# Mutating a nanobody against a Brevundimonas nucleoside diphosphate kinase regulator

Target sequence: MSPRPKIYIGAADHDRLSRLVGDMPGAGVAGLLQQELDRAVVEPEGRPARGAPLYRWLHYVDGRSETPRRIQIVMPQDADIDAGKVSILSHVGAGLIGLAEGRTIAWTDPSGAERRLTLVRIEEPEDG

Starting nanobody: EVQLVESGGGLVQAGGSLRLSCVASGITIGGRLLAWYRQPPGNERDWVATILESIISYADSVKGRFTVSRDNAKNTLYLQMNSLEPEDTATYYCWDNRNEIWGQGTLVTVSS

Backbone model:
């Protein structure tokens, strides 16, 4: 089976991310994000997220590490690594966007190394 | 050699309960990312639940009915399945993320 499972992105997120990468070169992280957006299942607004959305706290593991990390994927202007806010224009952000709980996405980076991210949990949205 | 052995499957009436076990050898299960999957007859393998330390997640179809736990002293992962429905009929597998190894599976059949 493909190392790239189906991903699910809300219509508003898909729209703003498509605009973001539409002005960028099609290589590197931007290229990865473009590929993910092209294949994503776009979901109507108002539904509970089936895949990791922007600005939601997530728990994931990187590679075969089993040390969980807690982050939000944010637009580049909102990135703040000390606060756990990771830009969508990072391998972590582009790899996790739209990924469902329990799923793993894998790819080979330009150096030839295998990269893997597993999404363990999407936290419930904050009240209000 | 790393091995995962599932057990506890069987035939059960709708509304009933079963407890599945996955006994590990060649690894210590504490602190590991482990998961339960199931394969309904004639269908692809579906994710059921994941456990990593205190972080537990469940597929929507089983939330509130299934509970994952583990006993580090017995090196065993458990899946408690309550309020079983015919749609839960499947072969259930445990999965070790680090080694990417499946168990042999245990069949659960839920009759109406």
């Amino acid at each position: 089976m493909s190392p790239r499972p189906k991903i699910y992105i809300g219509a508003a997120d898909h729209d703003r991310l498509s605009r973001l990468v539409g002005d960028m070169p099609g290589a590197g992280v931007a290229g990865l994000l473009q590929q993910e957006l092209d294949r994503a299942v776009v979901e109507p607004e108002g539904r509970p997220a089936r895949g990791a959305p922007l600005y939601r706290w997530l728990h994931y593991v990187d590679g075969r590490s089993e040390t969980p990390r807690r982050i939000q994927i944010v637009m580049p202007q909102d990135a703040d690594i000390d606060a756990g806010k990771v830009s969508i224009l990072s391998h972590v952000g582009a790899g996790l966007i739209g990924l469902a709980e329990g799923r793993t996405i894998a790819w080979t980076d330009p150096s030839g190394a295998e990269r893997r991210l597993t999404l363990v949990r999407i936290e419930e949205p904050e009240d209000g | 050699e790393v091995q995962l052995v599932e057990s506890g499957g069987g035939l059960v009436q709708a509304g009933g309960s079963l407890r599945l076990s996955c006994v590990a050898s060649g690894i210590t299960i504490g602190g590991r990312l482990l998961a339960w999957y199931r394969q309904p007859p004639g269908n692809e393998r579906d994710w059921v639940a994941t456990i990593l330390e205190s972080i537990i997640s469940y597929a929507d179809s089983v939330k509130g009915r299934f509970t994952v736990s583990r006993d580090n002293a017995k090196n065993t992962l458990y899946l408690q399945m309550n309020s079983l429905e015919p749609e839960d009929t499947a072969t259930y597998y445990c999965w070790d993320n680090r080694n990417e190894i499946w168990g042999q599976g245990t069949l659960v059949t839920v009759s109406s």

The target is a nucleoside diphosphate kinase regulator from an unclassified Brevundimonas, possibly one domain of it. The nanobody's binding loops (CDR1 to CDR3) initially meet the target's Glu66 and Pro68, hydrophobic Val120, and basic Arg64 and Arg116, while its framework touches target Glu101 and Gly102.

All structures and outcomes come from a prediction model and may differ from real binding. Numbering is sequential along each chain, not an antibody scheme. Each candidate mutates the nanobody in the best design so far and is compared with that design.

## Leucine 33 to glycine, glutamate 53 to aspartate

Leu33 in CDR1 packs against target Glu66 and forms a backbone hydrogen bond to it. Glu53 in CDR2 grazes target Pro68. The candidate ranks far worse, with no reliable binding mode. Glycine removes the packing side chain and may loosen the loop, though aspartate could also contribute.

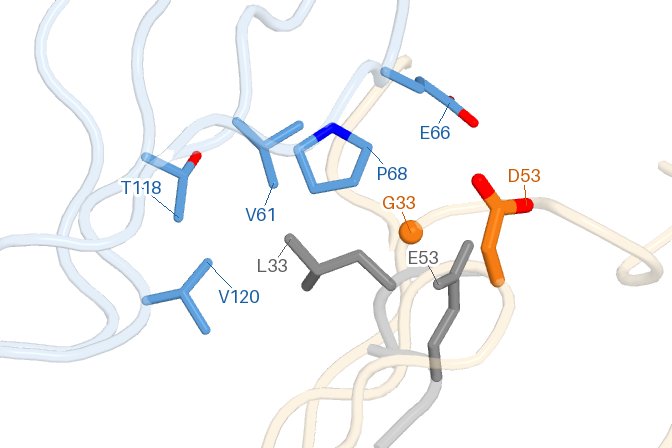
Leucine 33 to glycine and glutamate 53 to aspartate near target Glu66 and Pro68, with old side chains gray, new ones orange and target residues blue. Dashes in these pictures mark polar contacts in a single prediction; the text goes by what most predictions agree on, which may be fewer bonds.

## Glycine 31 to phenylalanine, asparagine 97 to glycine

Gly31 in CDR1 lightly contacts target Glu66, and Asn97 in CDR3 hydrogen-bonds to target Arg116. These mutations are expected to hurt greatly, and the model cannot place the nanobody convincingly. Added bulk at 31 or a missing side chain at 97 could be responsible.

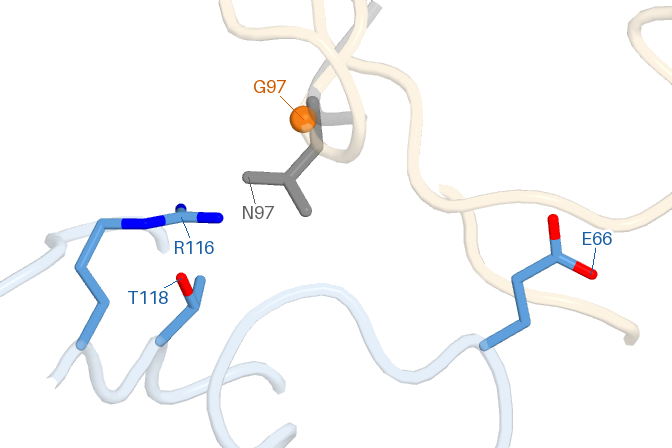
Asparagine 97 to glycine near target Glu66, Arg116 and Thr118.

## Leucine 33 to histidine, isoleucine 55 to glutamate

Leu33 rests on target Glu66, while Ile55 in CDR2 packs against target His59, Pro68, Val120 and Arg121. The pair is predicted to be strongly deleterious, leaving the complex uncertain. A carboxylate probably suits the partly hydrophobic patch around 55 poorly.

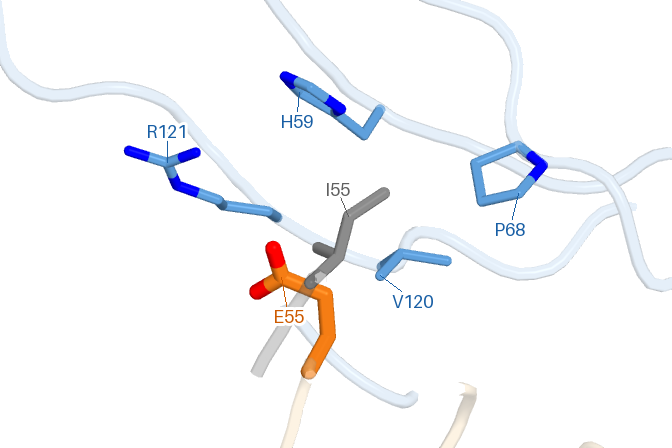
Isoleucine 55 to glutamate near target His59, Pro68, Val120 and Arg121.

## Leucine 33 to histidine, aspartate 96 to glutamate

Both original residues adjoin target Glu66: Leu33 packs on it, and Asp96 in CDR3 holds a like charge nearby. This candidate ranks far lower and lacks a dependable pose. Glutamate retains the potential repulsion, and histidine, shared with the previous candidate, is also suspect.

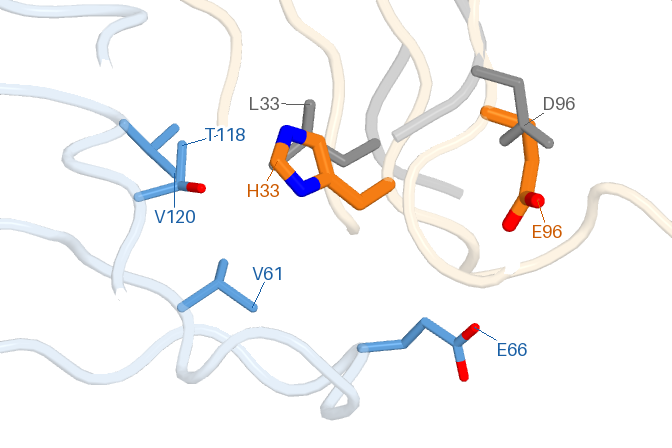
Leucine 33 to histidine and aspartate 96 to glutamate near target Val61 and Glu66.

## Leucine 33 to proline, isoleucine 56 to valine

Leu33 makes its backbone hydrogen bond to target Glu66, whereas Ile56 in CDR2 only brushes target Arg121. The ranking is far worse, and no credible complex emerges. Proline lacks an amide hydrogen and constrains the backbone, making it the likelier cause.

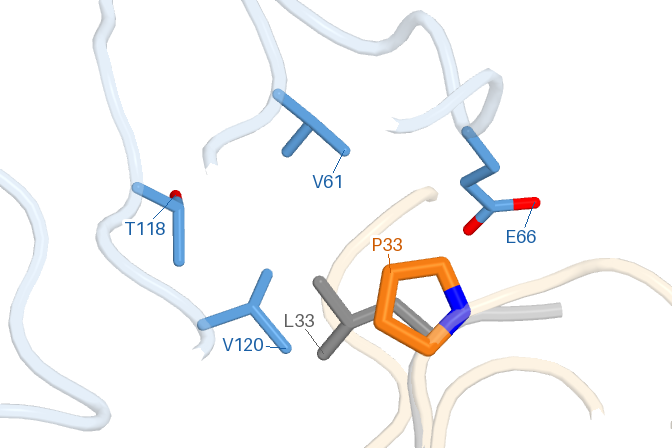
Leucine 33 to proline, overlaid on the earlier pose, near target Val61 and Glu66.

## Isoleucine 56 to leucine, arginine 98 to glycine

Ile56 is peripheral, near target Arg121, but Arg98 in CDR3 packs against target Glu66 and forms a salt bridge with it. The mutations are expected to hurt, and the placement becomes unreliable. Glycine gives up both interactions with nothing in exchange, which may explain the decline.

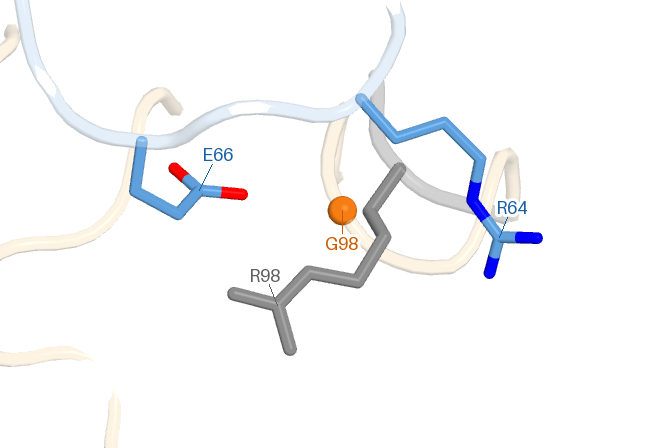
Arginine 98 to glycine near target Arg64 and Glu66.

## Leucine 33 to serine, asparagine 97 to methionine

Leu33 contacts target Glu66, and Asn97 hydrogen-bonds to target Arg116. Replacing both is predicted to be highly deleterious, with no settled binding mode. Serine may be too small to pack as leucine does, although methionine's share is unknown.

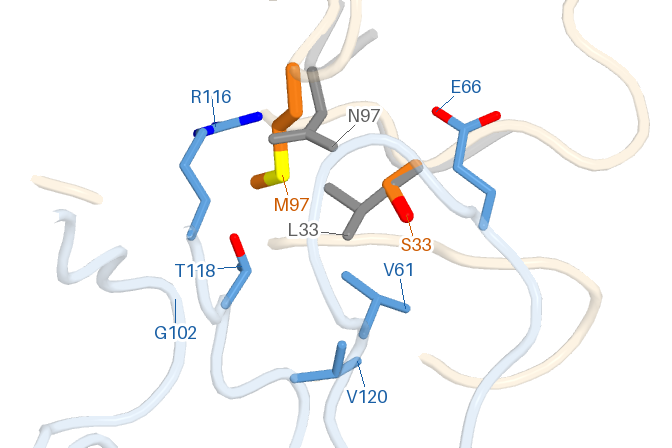
Leucine 33 to serine and asparagine 97 to methionine, overlaid on the earlier pose, near target Glu66 and Arg116.

## Leucine 33 to tyrosine, tyrosine 58 to arginine

Leu33 packs only on target Glu66, and Tyr58 in CDR2 skims target Glu101. The candidate ranks better and becomes the best design so far.

Tyr33 keeps the backbone hydrogen bond and extends its packing to target Val61 and Thr118, while Arg58 remains peripheral. Nanobody Glu53 now packs on target Pro68, though Asn97 and Glu100 lose their bonds to target Arg116. Broader packing at 33 may help, as may a positive charge near target Glu101.

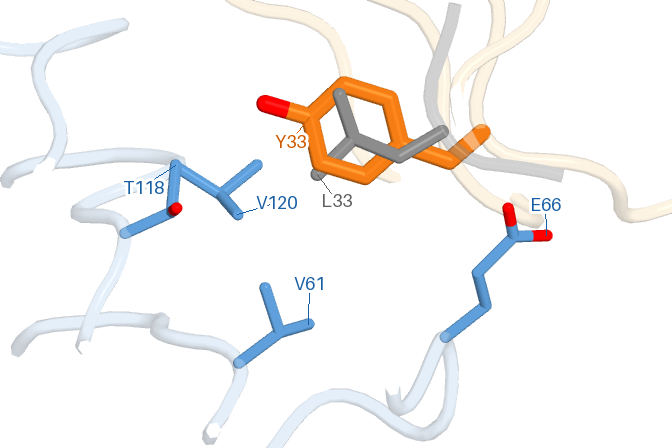
Leucine 33 to tyrosine near target Val61, Glu66 and Thr118.

## Isoleucine 55 to lysine, asparagine 97 to threonine

Ile55 covers the target patch around Pro68 and Val120, and Asn97 now hydrogen-bonds to target Arg64 and Glu66. This combination ranks far lower, without a trustworthy pose. Both charges have now fared badly at 55, suggesting a nonpolar preference, though each came with another mutation.

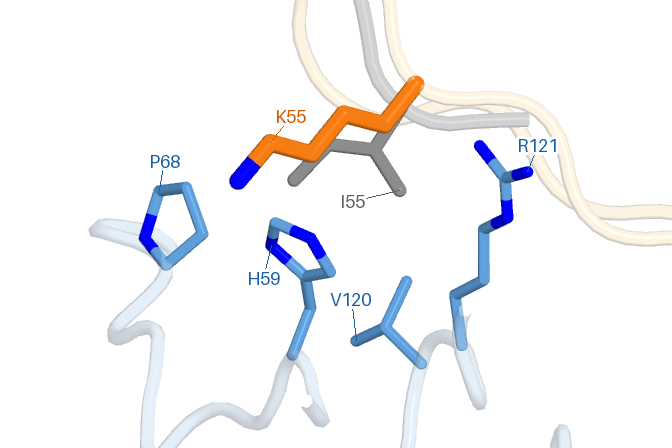
Isoleucine 55 to lysine, overlaid on the earlier pose, near target Pro68, Val120 and Arg121.

## Tyrosine 33 to leucine, asparagine 97 to phenylalanine

Tyr33 spans target Val61, Glu66 and Thr118, while Asn97 bonds to target Arg64 and Glu66. The mutations are predicted to be beneficial and are carried forward, along with Arg58.

Restored Leu33 keeps the backbone bond to target Glu66, and both it and Phe97 pack on target Thr118. Nanobody Tyr37 gains a hydrogen bond to the backbone of target Gly102, and Glu100 regains its salt bridge with target Arg116. Nonpolar packing around the threonine plausibly outweighs the lost hydrogen bonds.

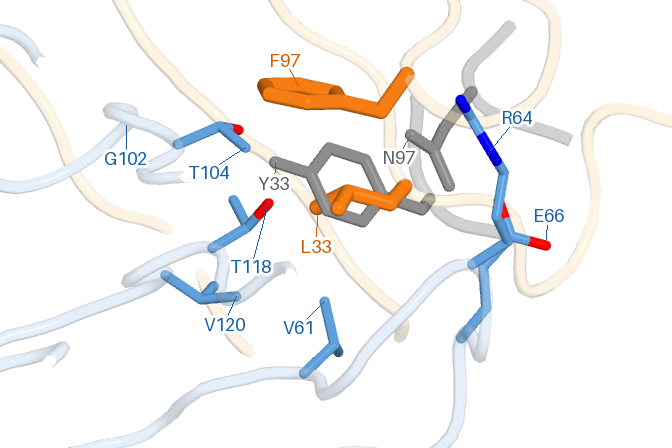
Tyrosine 33 to leucine and asparagine 97 to phenylalanine near target Glu66 and Thr118.

## Isoleucine 55 to valine, serine 57 to threonine

Ile55 packs around target Val120, and Ser57 in CDR2 hydrogen-bonds to that residue's backbone while touching target Glu101 and Arg121. Although conservative, the mutations are expected to hurt severely, and the pose is uncertain. The fit may be tight, with valine too short or threonine too bulky.

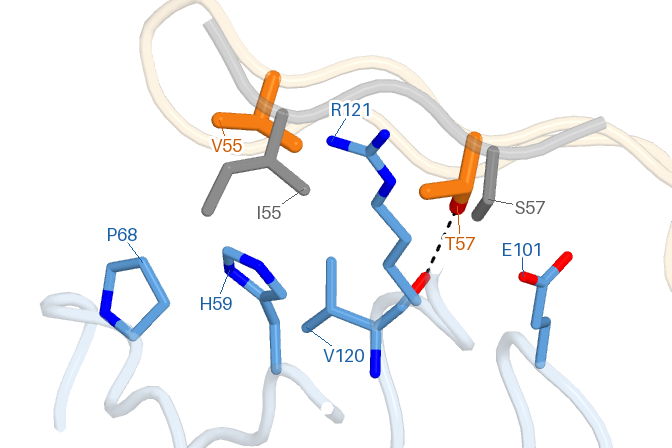
Isoleucine 55 to valine and serine 57 to threonine near target Glu101, Val120 and Arg121.

## Arginine 32 to asparagine, aspartate 96 to glutamate

Arg32 in CDR1 packs on target Glu66, with Asp96 close by. The candidate ranks far worse and cannot be positioned reliably. Removing a positive charge while lengthening an acidic side chain may increase repulsion from the target's glutamate.

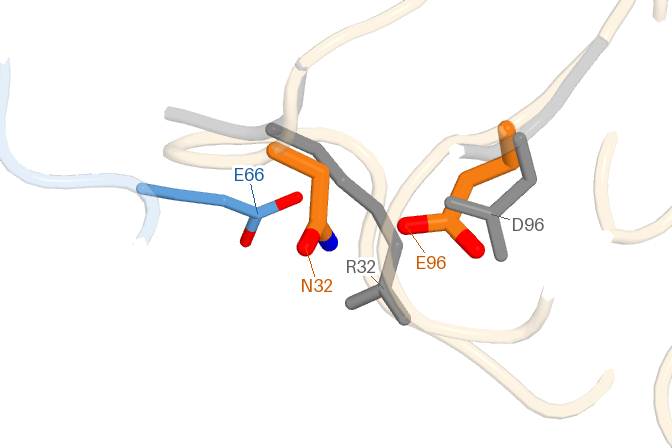
Arginine 32 to asparagine and aspartate 96 to glutamate, overlaid on the earlier pose, near target Glu66.

## Leucine 33 to isoleucine, phenylalanine 97 to tyrosine

Leu33 and Phe97 both pack on target Thr118, and Leu33 also contacts target Glu66. Together the mutations are predicted to be deleterious.

Ile33 trades target Thr118 for Val61. Tyr97 adds hydrogen bonds to target Arg116, Thr118 and the Gly63 backbone, while nanobody Tyr37 loses its bond to target Gly102. The contacts do not clearly explain the decline, but extra hydrogen bonds evidently guarantee no gain.

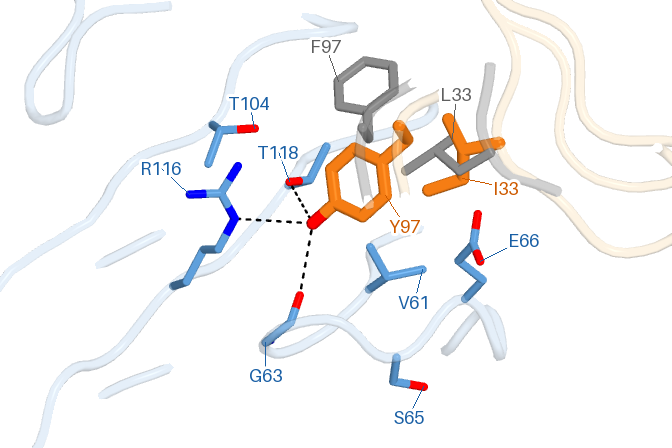
Leucine 33 to isoleucine and phenylalanine 97 to tyrosine near target Gly63, Arg116 and Thr118.

## Threonine 50 to alanine

Thr50 in CDR2 makes only slight contact with target Gly102 and Val120. This single mutation ranks far lower, and confidence in the complex disappears. Such light contacts do not account for the effect; threonine may support the shape of the binding surface.

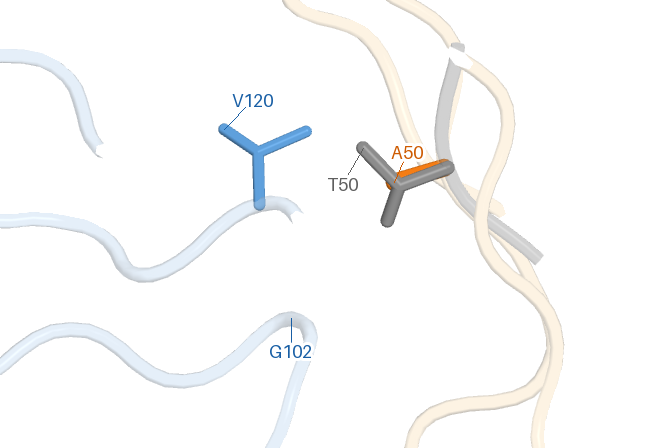
Threonine 50 to alanine near target Gly102 and Val120.

## Glycine 31 to asparagine, leucine 52 to tryptophan

Gly31 grazes target Glu66, and Leu52 in CDR2 packs against target Glu66, Pro68 and Val120. The pair is expected to hurt greatly, with no convincing pose. Tryptophan may be too large here, or CDR1 may need glycine's flexibility.

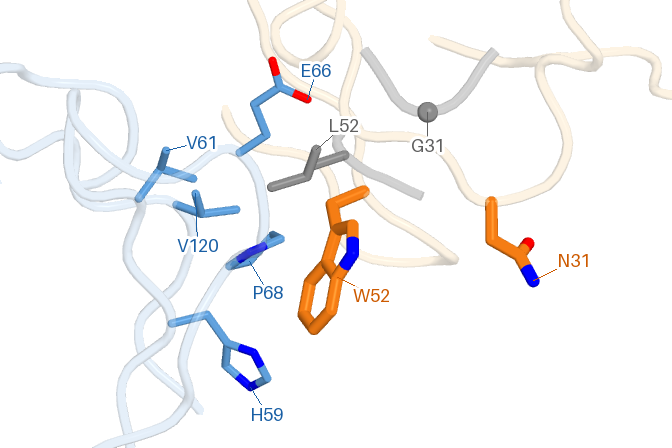
Glycine 31 to asparagine and leucine 52 to tryptophan near target Glu66, Pro68 and Val120.

## Serine 57 to valine, asparagine 99 to leucine

Ser57 hydrogen-bonds to the backbone of target Val120, whereas Asn99 in CDR3 has no consistent target contact. The result ranks far worse, leaving the binding mode unresolved. Valine lacks the hydroxyl and, like threonine, branches near the backbone, so crowding could explain both results at 57.

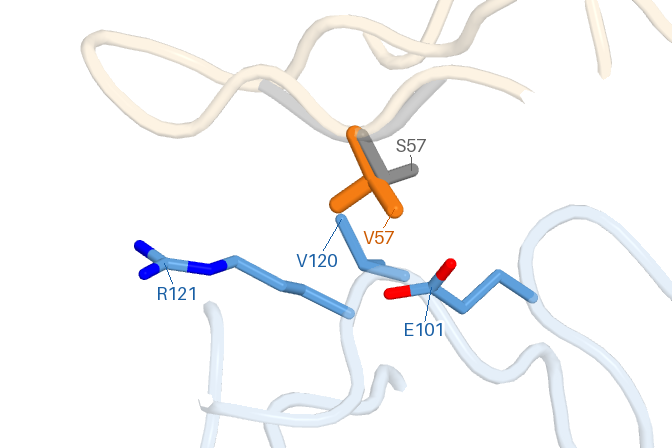
Serine 57 to valine, overlaid on the earlier pose, near target Glu101, Val120 and Arg121.

## Glutamate 100 to asparagine

Glu100 in CDR3 forms salt bridges with target Arg64 and Arg116. The mutation is expected to help and is retained.

Asn100 packs on target Arg116, and the nanobody shifts. Its Trp47 gains packing on target Arg103, and its Thr50 packs on target Gly102 and hydrogen-bonds to that backbone. Nanobody Arg32 and Leu33 release their hold on target Glu66. The salt bridges may have held a less favorable orientation.

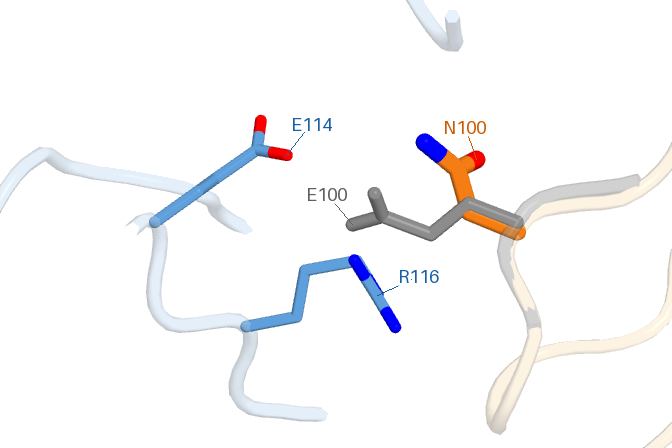
Glutamate 100 to asparagine near target Glu114 and Arg116, with the previous nanobody overlaid on the new pose.

## Leucine 52 to phenylalanine, arginine 98 to tyrosine

Leu52 now packs on target Glu66 and Val120. Arg98 forms a salt bridge with target Glu66 and hydrogen bonds to target Arg64 and Arg116. The candidate ranks higher, and both mutations are kept.

Phe52 packs on target Val61, Pro68 and Val120, a nonpolar cluster suited to its ring. Tyr98 lies against target Gly63 and Glu66 and preserves the backbone bond to target Arg116. Nanobody Asp96 no longer sits close to target Glu66. Better packing and reduced repulsion probably offset the lost salt bridge, though neither mutation is tested alone.

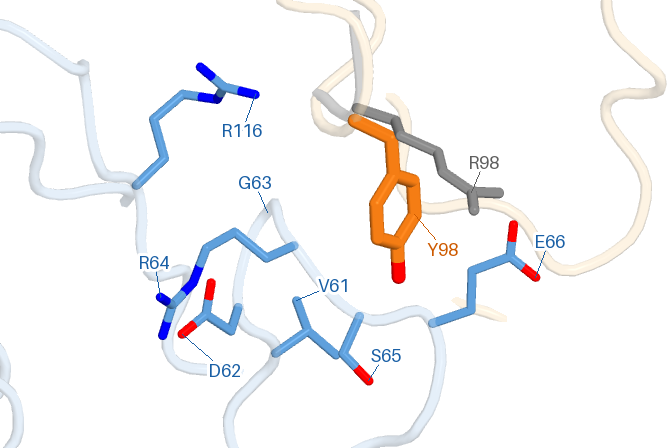
Arginine 98 to tyrosine near target Gly63, Glu66 and Arg116.

## Arginine 32 to serine, leucine 33 to phenylalanine

Arg32 now only brushes target Glu66, and Leu33 packs on target Thr118. These mutations are predicted to be strongly deleterious, with no dependable complex. A ring at 33 may now crowd nanobody Phe52 and Phe97, both absent when tyrosine was accepted there, or Arg32 may matter more than its contacts suggest.

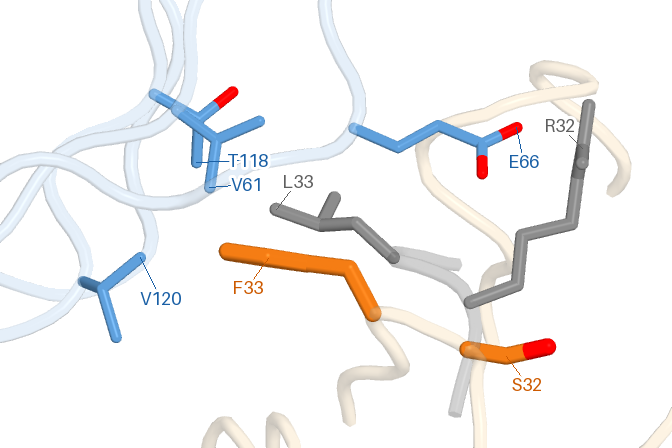
Arginine 32 to serine and leucine 33 to phenylalanine near target Glu66 and Thr118.

## The final design and the target's preferences

The best design overall carries Phe52, Arg58, Phe97, Tyr98 and Asn100. It ranks far better than the start, and its interface is predicted with confidence.

Final nanobody: EVQLVESGGGLVQAGGSLRLSCVASGITIGGRLLAWYRQPPGNERDWVATIFESIISRADSVKGRFTVSRDNAKNTLYLQMNSLEPEDTATYYCWDFYNNIWGQGTLVTVSS

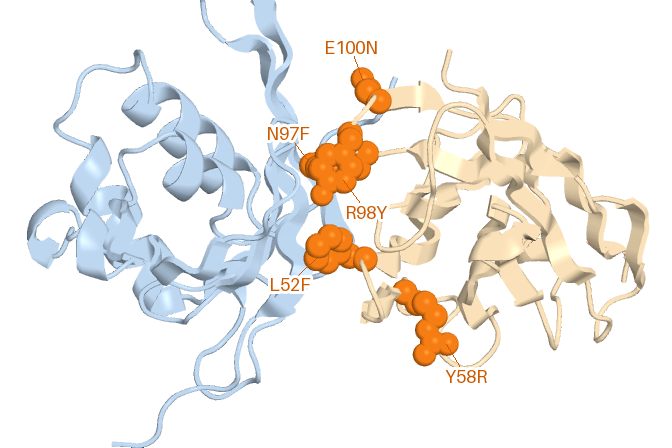
The final complex, with the target pale blue, the nanobody pale orange and side chains that differ from the start as orange spheres.

The predictions favor aromatic and nonpolar packing on the target's strands and adjoining loops. Nanobody Phe97 is central, touching target Val61 to Gly63, Thr104, and Arg116 to Thr118. Its backbone and that of Tyr98 hydrogen-bond to target Arg116. Nanobody Phe52 and Ile55 cover target Val120, Leu33 meets target Thr118, and Trp95 packs on target Thr104 and Arg116.

Neutral polar side chains are favored at nanobody positions 50 and 100, where threonine bonds to the target's Gly102 backbone and asparagine to target Glu114. Framework Trp47 and Glu44 extend the interface to target Arg103 and Pro3, respectively.

The predictions argue against alanine at 50 and a return to glutamate at 100. With less certainty, because the mutations came in pairs, they disfavor small residues or proline at 33, charge or shortening at 55, branching at 57, glutamate at 96, and replacing Gly31 or Arg32. Despite the target's charged surface, close-fitting side chains appear to matter more than salt bridges.